The target was a bacterial protein with a uracil-DNA glycosylase-like domain: MGHKYEKRGAKRLHKKPSEPEIAACRPWLEAELDLIKPSIIVCLGATAAQALMGKEARVTRIRGQFLPHEAAEYITATIHPSALLRMPEEEKRHEEYRLFVEDLRKVKEKLS

The starting design was a 79-residue minibinder: QPPRRYILVPPDGRDDARFLIRREDGRTRVIGYRAEDVARGRRGAPVDLDIAIPPDLSPEERRELRRIYRRMLDILASQ

A model of the two together, with the target as the first chain:
Amino acid sequence: MGHKYEKRGAKRLHKKPSEPEIAACRPWLEAELDLIKPSIIVCLGATAAQALMGKEARVTRIRGQFLPHEAAEYITATIHPSALLRMPEEEKRHEEYRLFVEDLRKVKEKLS
Amino acid sequence: QPPRRYILVPPDGRDDARFLIRREDGRTRVIGYRAEDVARGRRGAPVDLDIAIPPDLSPEERRELRRIYRRMLDILASQ
């Protein structure tokens, strides 16, 4: 993708999606949610969280919590699985994988 | 009863795959779709996990990411 988070050329904004990219995705995402009417939205990674919760959304703050949302009874977030691939230390990666699994287990319990 | 649906939203347009987990009357179904399929009103069999995996990963990285996605879906679809 010409965007994102690991490489970029002349613009130097490789850390986060630009405001136009976030805004361009939002209208169709809203239509998708209106059609599906999910009980819980689970955002994987910061970009998804920011698209649905605003630019100030932080996965580290949101994970493990269930917040109200206009398009679903709850919204939550966790890390994107690809983040685990970039952790070089096995012990840290194992712990983050365990936390990721715990986040998902809470999602499953929330619907029970 | 409200619908019992999860939606997993990957980060950007290259990863526009969605996973919908539906729970109804003790049954759980996992449905993979791309965002454009919603616009066409289509539902299908579970999508290949590879649609959610970036193409520039090494074979080892692809296998590991696939395992993580599979584990995620197993957890959400259990029971």

The site spanned several target helices and the strand from I40 to L44. The binder's helix lay against a largely hydrophobic surface that included target P81, L85, F100 and L104, while side chains from its sheet reached target E32 and I36 on another helix. Every structure and effect described here came from computation, and none from experiment. Each variant was made from the best design so far, called the reference, and compared with it.

The first swap, A52->E, reduced predicted binding. Neither side chain at this binder loop position kept a steady contact with the target. However, the binder shifted and its Y33 lost a hydrogen bond to target E32, so the cost may have been indirect. The starting design remained the reference.

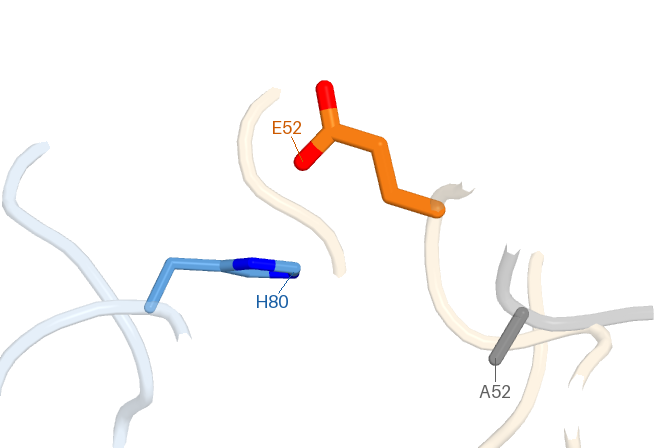
A52->E near target H80, with the old side chain in gray, the new one in orange and target residues in blue. Dashes in these pictures mark polar contacts in a single prediction; only those that persist from model to model count as bonds in the text.

With G13->A and L65->F together, predicted affinity was unchanged. Binder position 13, in a loop, made no lasting contact either way. On the binder's helix, L65 had packed against target P81 and L85, and the larger ring added H80 and S82. The extra coverage brought no net benefit, and neither swap was kept.

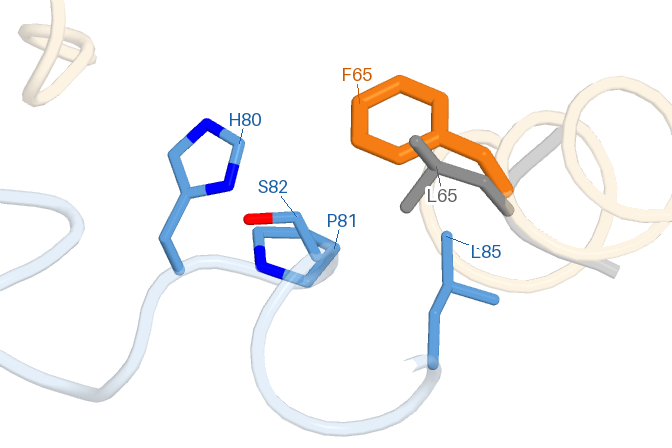
L65->F with target H80, P81, S82 and L85.

L65->I also left predicted binding where it was. Isoleucine held on to target P81 and L85 and added S82, while binder R4 and Y6 picked up target L111 and I40. Position 65 seemed to accept several hydrophobic shapes about equally, and leucine stayed.

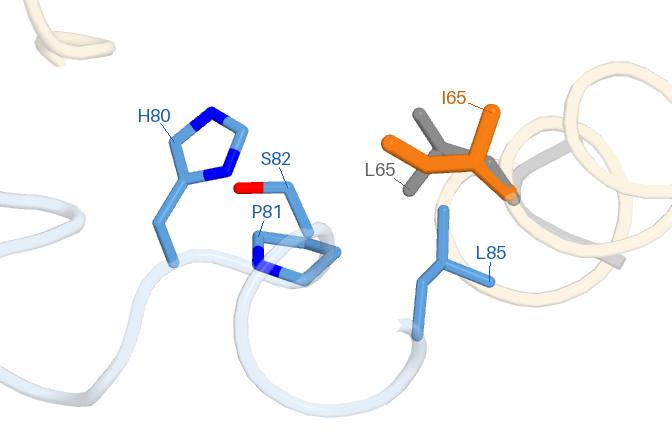
L65->I beside target H80, P81, S82 and L85.

The pair V9->M and P10->K, in the binder's first strand, gave neither a predicted gain nor a loss. Both original residues had only grazed the target. M9 packed against target V42 and L44, while K10 formed backbone hydrogen bonds with those same residues and rested on A48 and L52. Binder L65, meanwhile, let go of target L85. The contacts did not reveal why the closer fit failed to pay, and the pair was dropped.

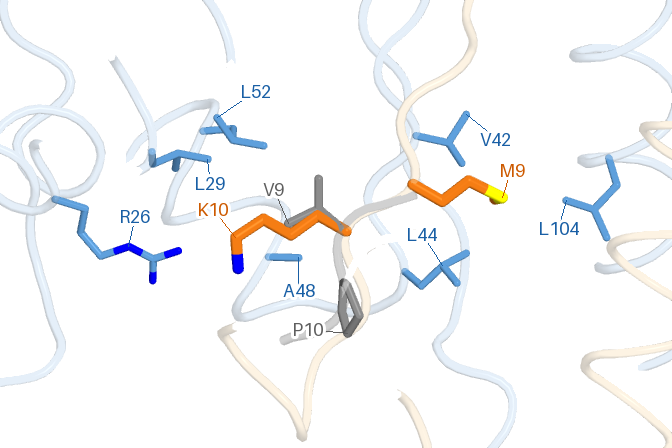
V9->M and P10->K with nearby target residues, including V42, L44, A48 and L52.

Predicted affinity rose with R4->T. Near the binder's N-terminus, the arginine had only brushed target S39, whereas threonine packed against target L111. A short side chain with a methyl group plausibly suited that leucine better than a long, charged one. This variant became the reference.

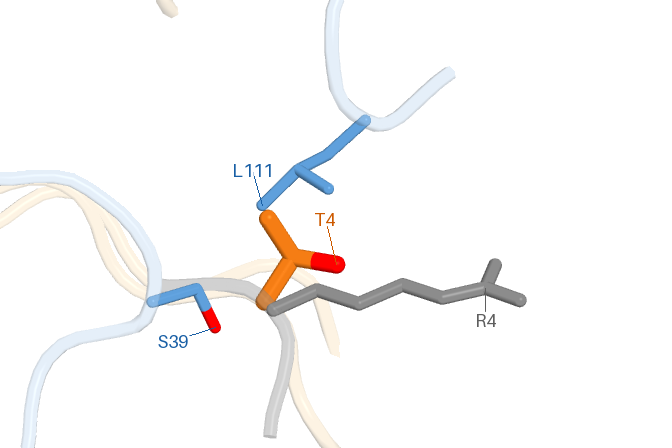
R4->T with target S39 and L111.

The modelled interaction got weaker with V38->P. The valine, in a binder loop, had been in light contact with target E32 and L35. Proline made no steady contact, and the binder moved. Proline restricts the backbone and may have reshaped the loop unfavorably in this setting, so the swap was set aside.

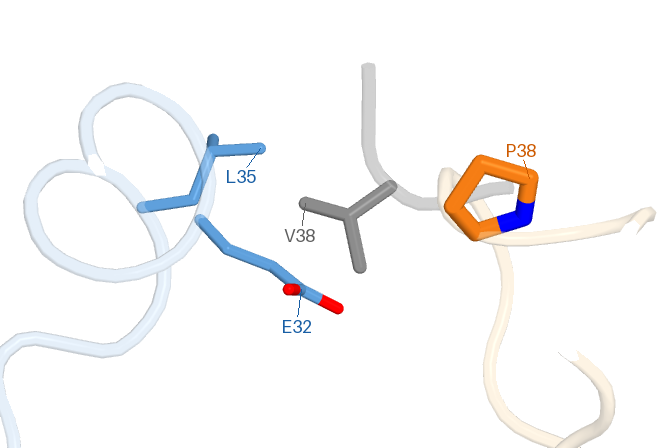
V38->P near target E32 and L35.

Combining M72->I and I75->W caused a large predicted loss. On the binder's helix, M72 had packed against target L44, F100 and L104, and I75 against target V101, L104 and R105. The variant could not be placed on the target with any confidence, so its contacts were unknown. Isoleucine might have lacked methionine's reach, or tryptophan might have been too bulky, but the effects could not be separated. Both swaps were discarded.

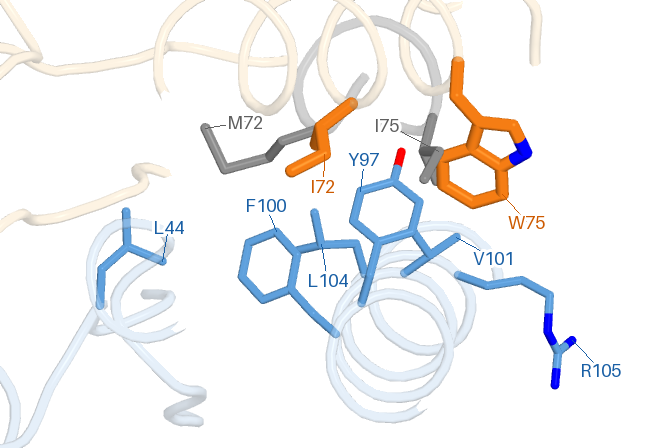
M72->I and I75->W among target L44, F100, V101, L104 and R105.

V38->L with R40->Y made no appreciable difference to predicted binding. Leucine gave up the valine's faint contact with target E32 and L35, and binder loop position 40 stayed clear of the target as either residue. That faint contact appeared dispensable, making its loss an unlikely explanation for the earlier proline result. The reference stood.

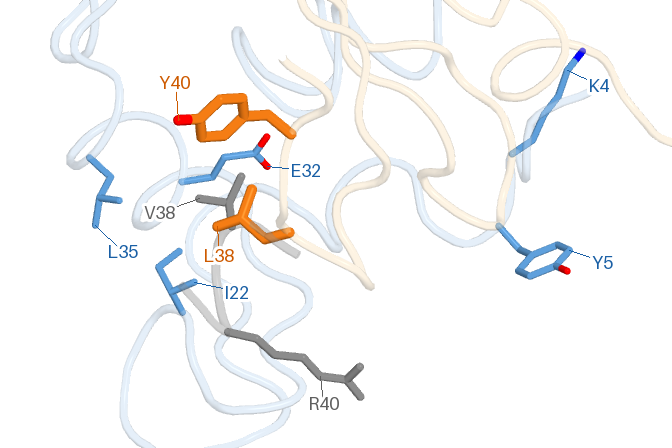
V38->L and R40->Y with surrounding target residues, including E32 and L35.

P10->I improved predicted binding. The proline had lain only loosely against target L44 and H80. Isoleucine packed on target I41 and made backbone hydrogen bonds with V42 and L44, pairing the binder's strand with the target's. The pose shifted, and binder R5 gained a hydrogen bond to target S39, a salt bridge with E73 and packing on L111, although binder L65 left target L85.

Proline has no backbone NH to donate, so replacing it probably helped the strands pair. Yet lysine had made the same bonds, alongside V9->M, without a predicted gain, which suggested that the branched, hydrophobic side chain mattered too. I10 joined T4 in the new reference.

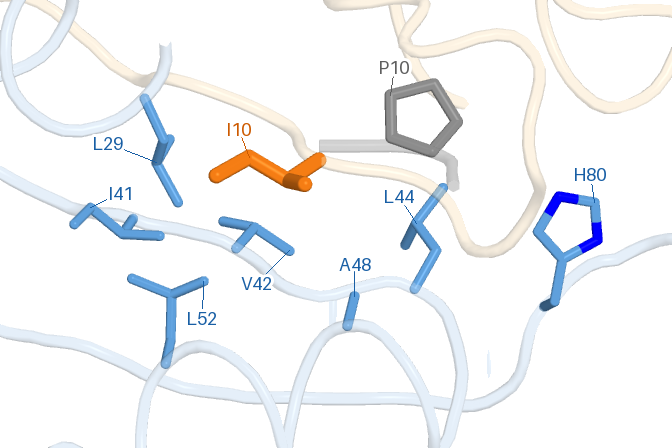
P10->I with target I41, V42, L44, A48, L52 and H80.

Predicted affinity fell with I75->A. Where isoleucine had packed from the binder's helix onto target V101, L104 and R105, alanine only skimmed V101, L104 and K108. Binder R71 settled against target Y97 and V101, and binder S78 made a backbone hydrogen bond to target K108, but these did not compensate. A methyl group was probably too small to cover this patch, and I75 was retained.

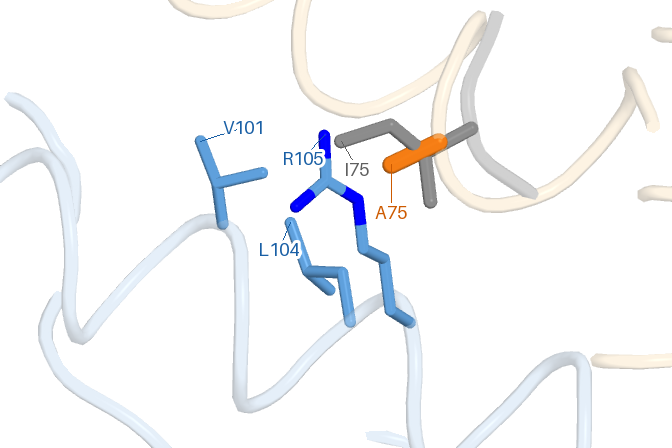
I75->A facing target V101, L104 and R105.

After D12->S, the modelled interaction was about as strong as before. From its binder loop, the aspartate had paired its backbone with target L44, packed on G45 and T47, and hydrogen-bonded to the backbone of A46, T47 and A48. Serine kept none of this reliably. The contacts did not explain the tolerance, a reminder that a well-connected residue need not contribute much. D12 stayed.

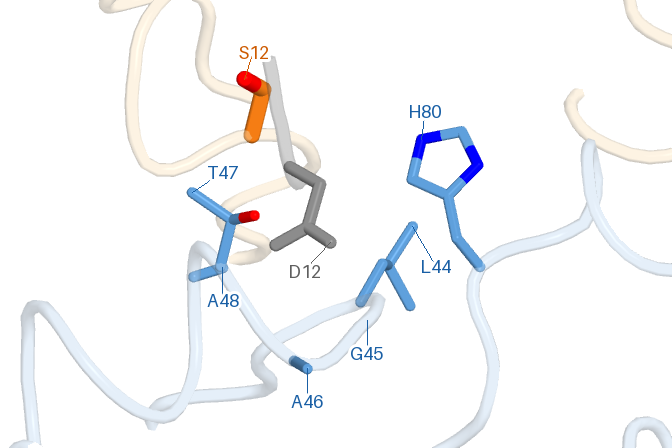
D12->S beside target L44, G45, A46, T47 and A48.

E36->R together with V38->P produced a predicted gain. In this binder loop, E36 had packed against target W28, which arginine only grazed, and position 38 had no steady contact before or after. Binder A39 also lost target W28, and binder R23 lost target L111, so the contacts did not account for the result.

Removing a negative charge from the loop near target E32 might have helped. V38->P alone had reduced predicted binding, but in an earlier reference with a different pose, so neither swap could take the credit. Both were carried forward into the new reference.

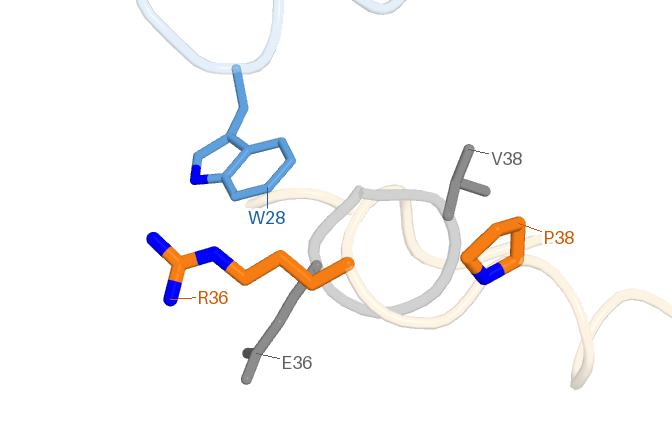
E36->R and V38->P near target W28.

Predicted binding dropped sharply with R18->E. From the binder's second strand, arginine had packed against target E32 and formed a salt bridge with it. Glutamate instead put a negative charge beside another, most likely turning attraction into repulsion. Contacts also rearranged around binder residues 10 to 13, with I10 losing target A48. The arginine was kept.

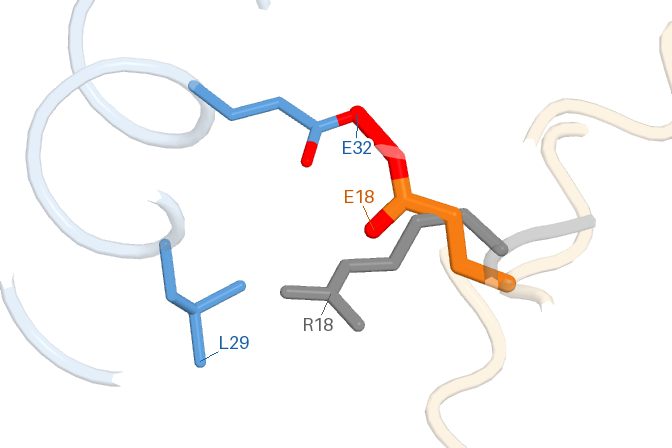
R18->E with target L29 and E32.

L8->F had no clear effect on predicted affinity. In the binder's first strand, leucine had packed on target I36 and P38 while its backbone bonded to I40 and V42. Phenylalanine preserved all of that and also reached target L29, E32 and L33. There seemed to be room for a ring but no reward for it, and the reference did not change.

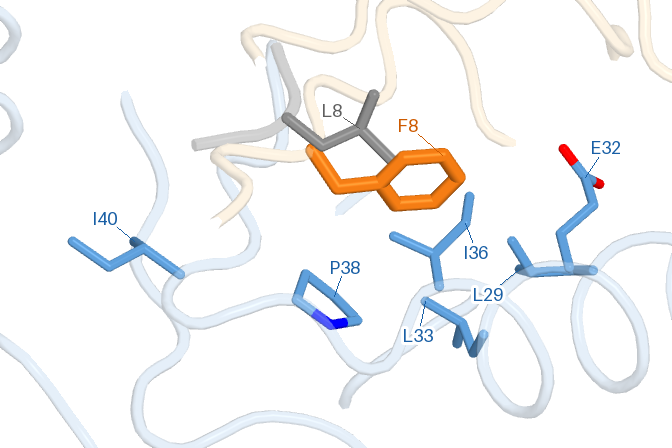
L8->F among target L29, E32, L33, I36, P38 and I40.

With Y6->Q and L8->I, predicted binding again held level. Glutamine traded the tyrosine's packing on target I36 and P38 for a hydrogen bond to the backbone of I36. Isoleucine packed on target L33, P38 and I41, giving up I36, and binder I10 lost target A48 and L52. Both swapped positions kept their backbone bonds to the target strand, which may be why the side chains could vary. Neither swap was adopted.

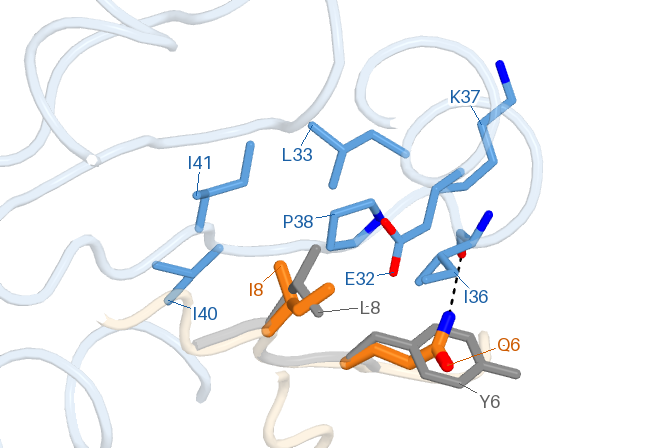
Y6->Q and L8->I with neighboring target residues, including L33, I36, P38, I40 and I41.

At the binder's C-terminus, Q79->E left the modelled interaction essentially the same. Both residues made only glancing contact with target K108. Although the charges were now complementary, no salt bridge formed, perhaps because a chain end is mobile and exposed to water. Glutamine remained.

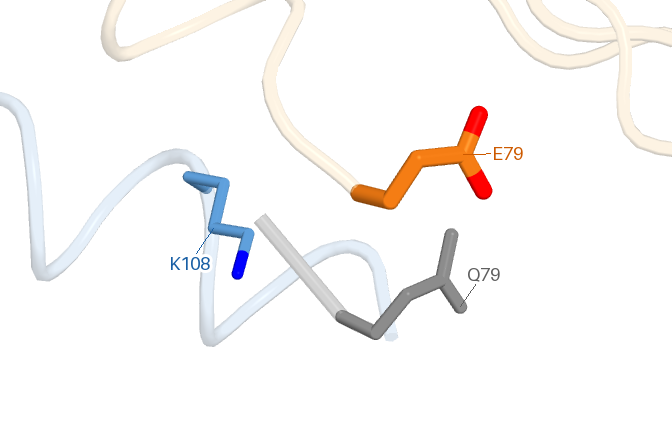
Q79->E near target K108.

I10->S brought a predicted loss. The isoleucine had been packing on target I41, A48 and L52, with backbone bonds to V42 and L44. Serine lost these and only brushed target L44, T47, A48 and H80. The binder shifted, its Y6 lost the backbone bond to target S39, and its I7 came away from target V107 and L111. Serine has a backbone NH, so the result suggested that the pairing also needed nonpolar packing to hold it in place. I10 was retained.

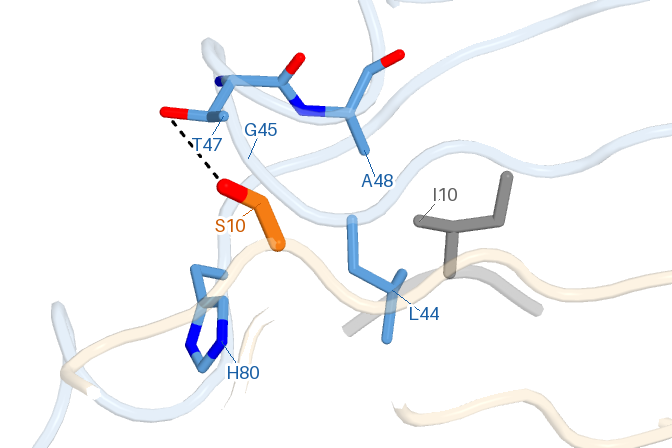
I10->S with target L44, G45, T47, A48 and H80, the old binder overlaid on the new pose.

Predicted affinity was unchanged by I10->V with I68->H. Valine preserved the backbone bonds to target V42 and L44 and the packing on A48 and L52, though not on I41. On the binder's helix, histidine kept target P81, L84 and Y97 but lost F100, while binder L65 and Y69 gained target S82 and H80. The result fitted the idea that a branched, nonpolar residue suits position 10, although valine was not tested alone. The pair was not kept.

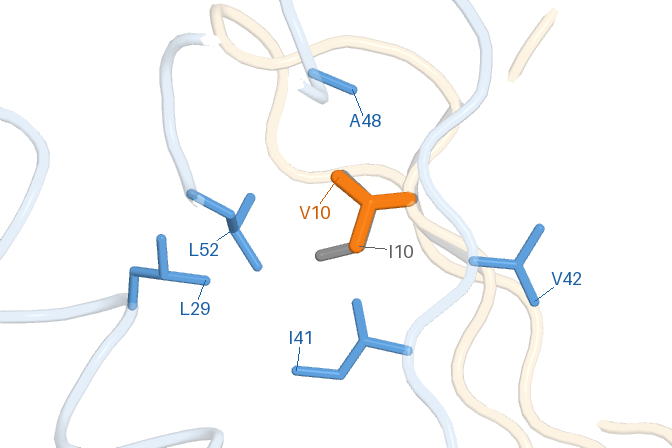
I10->V with target L29, I41, V42, A48 and L52.

The best design therefore carried R4->T, P10->I, E36->R and V38->P: QPPTRYILVIPDGRDDARFLIRREDGRTRVIGYRARDPARGRRGAPVDLDIAIPPDLSPEERRELRRIYRRMLDILASQ

Its predicted binding was far better than that of the starting design, and its interface was modelled with confidence.

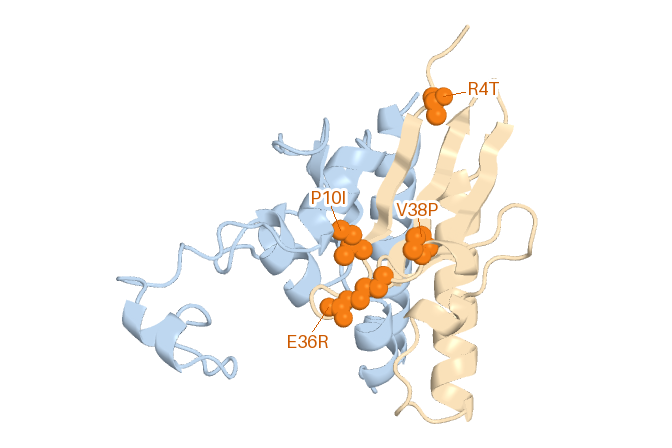
The whole final complex, with the target in pale blue, the binder in pale orange and side chains that differ from the start as orange spheres.

Taken together, the predictions favored a binder that paired the backbone of its residues 6, 8 and 10 with the target strand from S39 to L44. Binder position 10 did best with a branched hydrophobic residue against target I41, A48 and L52, while positions 6 and 8 allowed more variety. The predictions also favored arginine at binder position 18, opposite target E32, and a helix presenting M72 and I75 to the hydrophobic patch around target F100, V101 and L104. Threonine at binder position 4 and the R36 and P38 pair were favored for less certain reasons, since none kept a firm contact in the final complex.

The choices to avoid, by these predictions, were proline or serine at binder position 10, a negative charge facing target E32, alanine at binder position 75, and I72 combined with W75. Glutamate at binder position 52 was also disfavored, as was proline at 38 when tried alone. Larger rings at binder positions 8 and 65 touched more of the target without any predicted gain.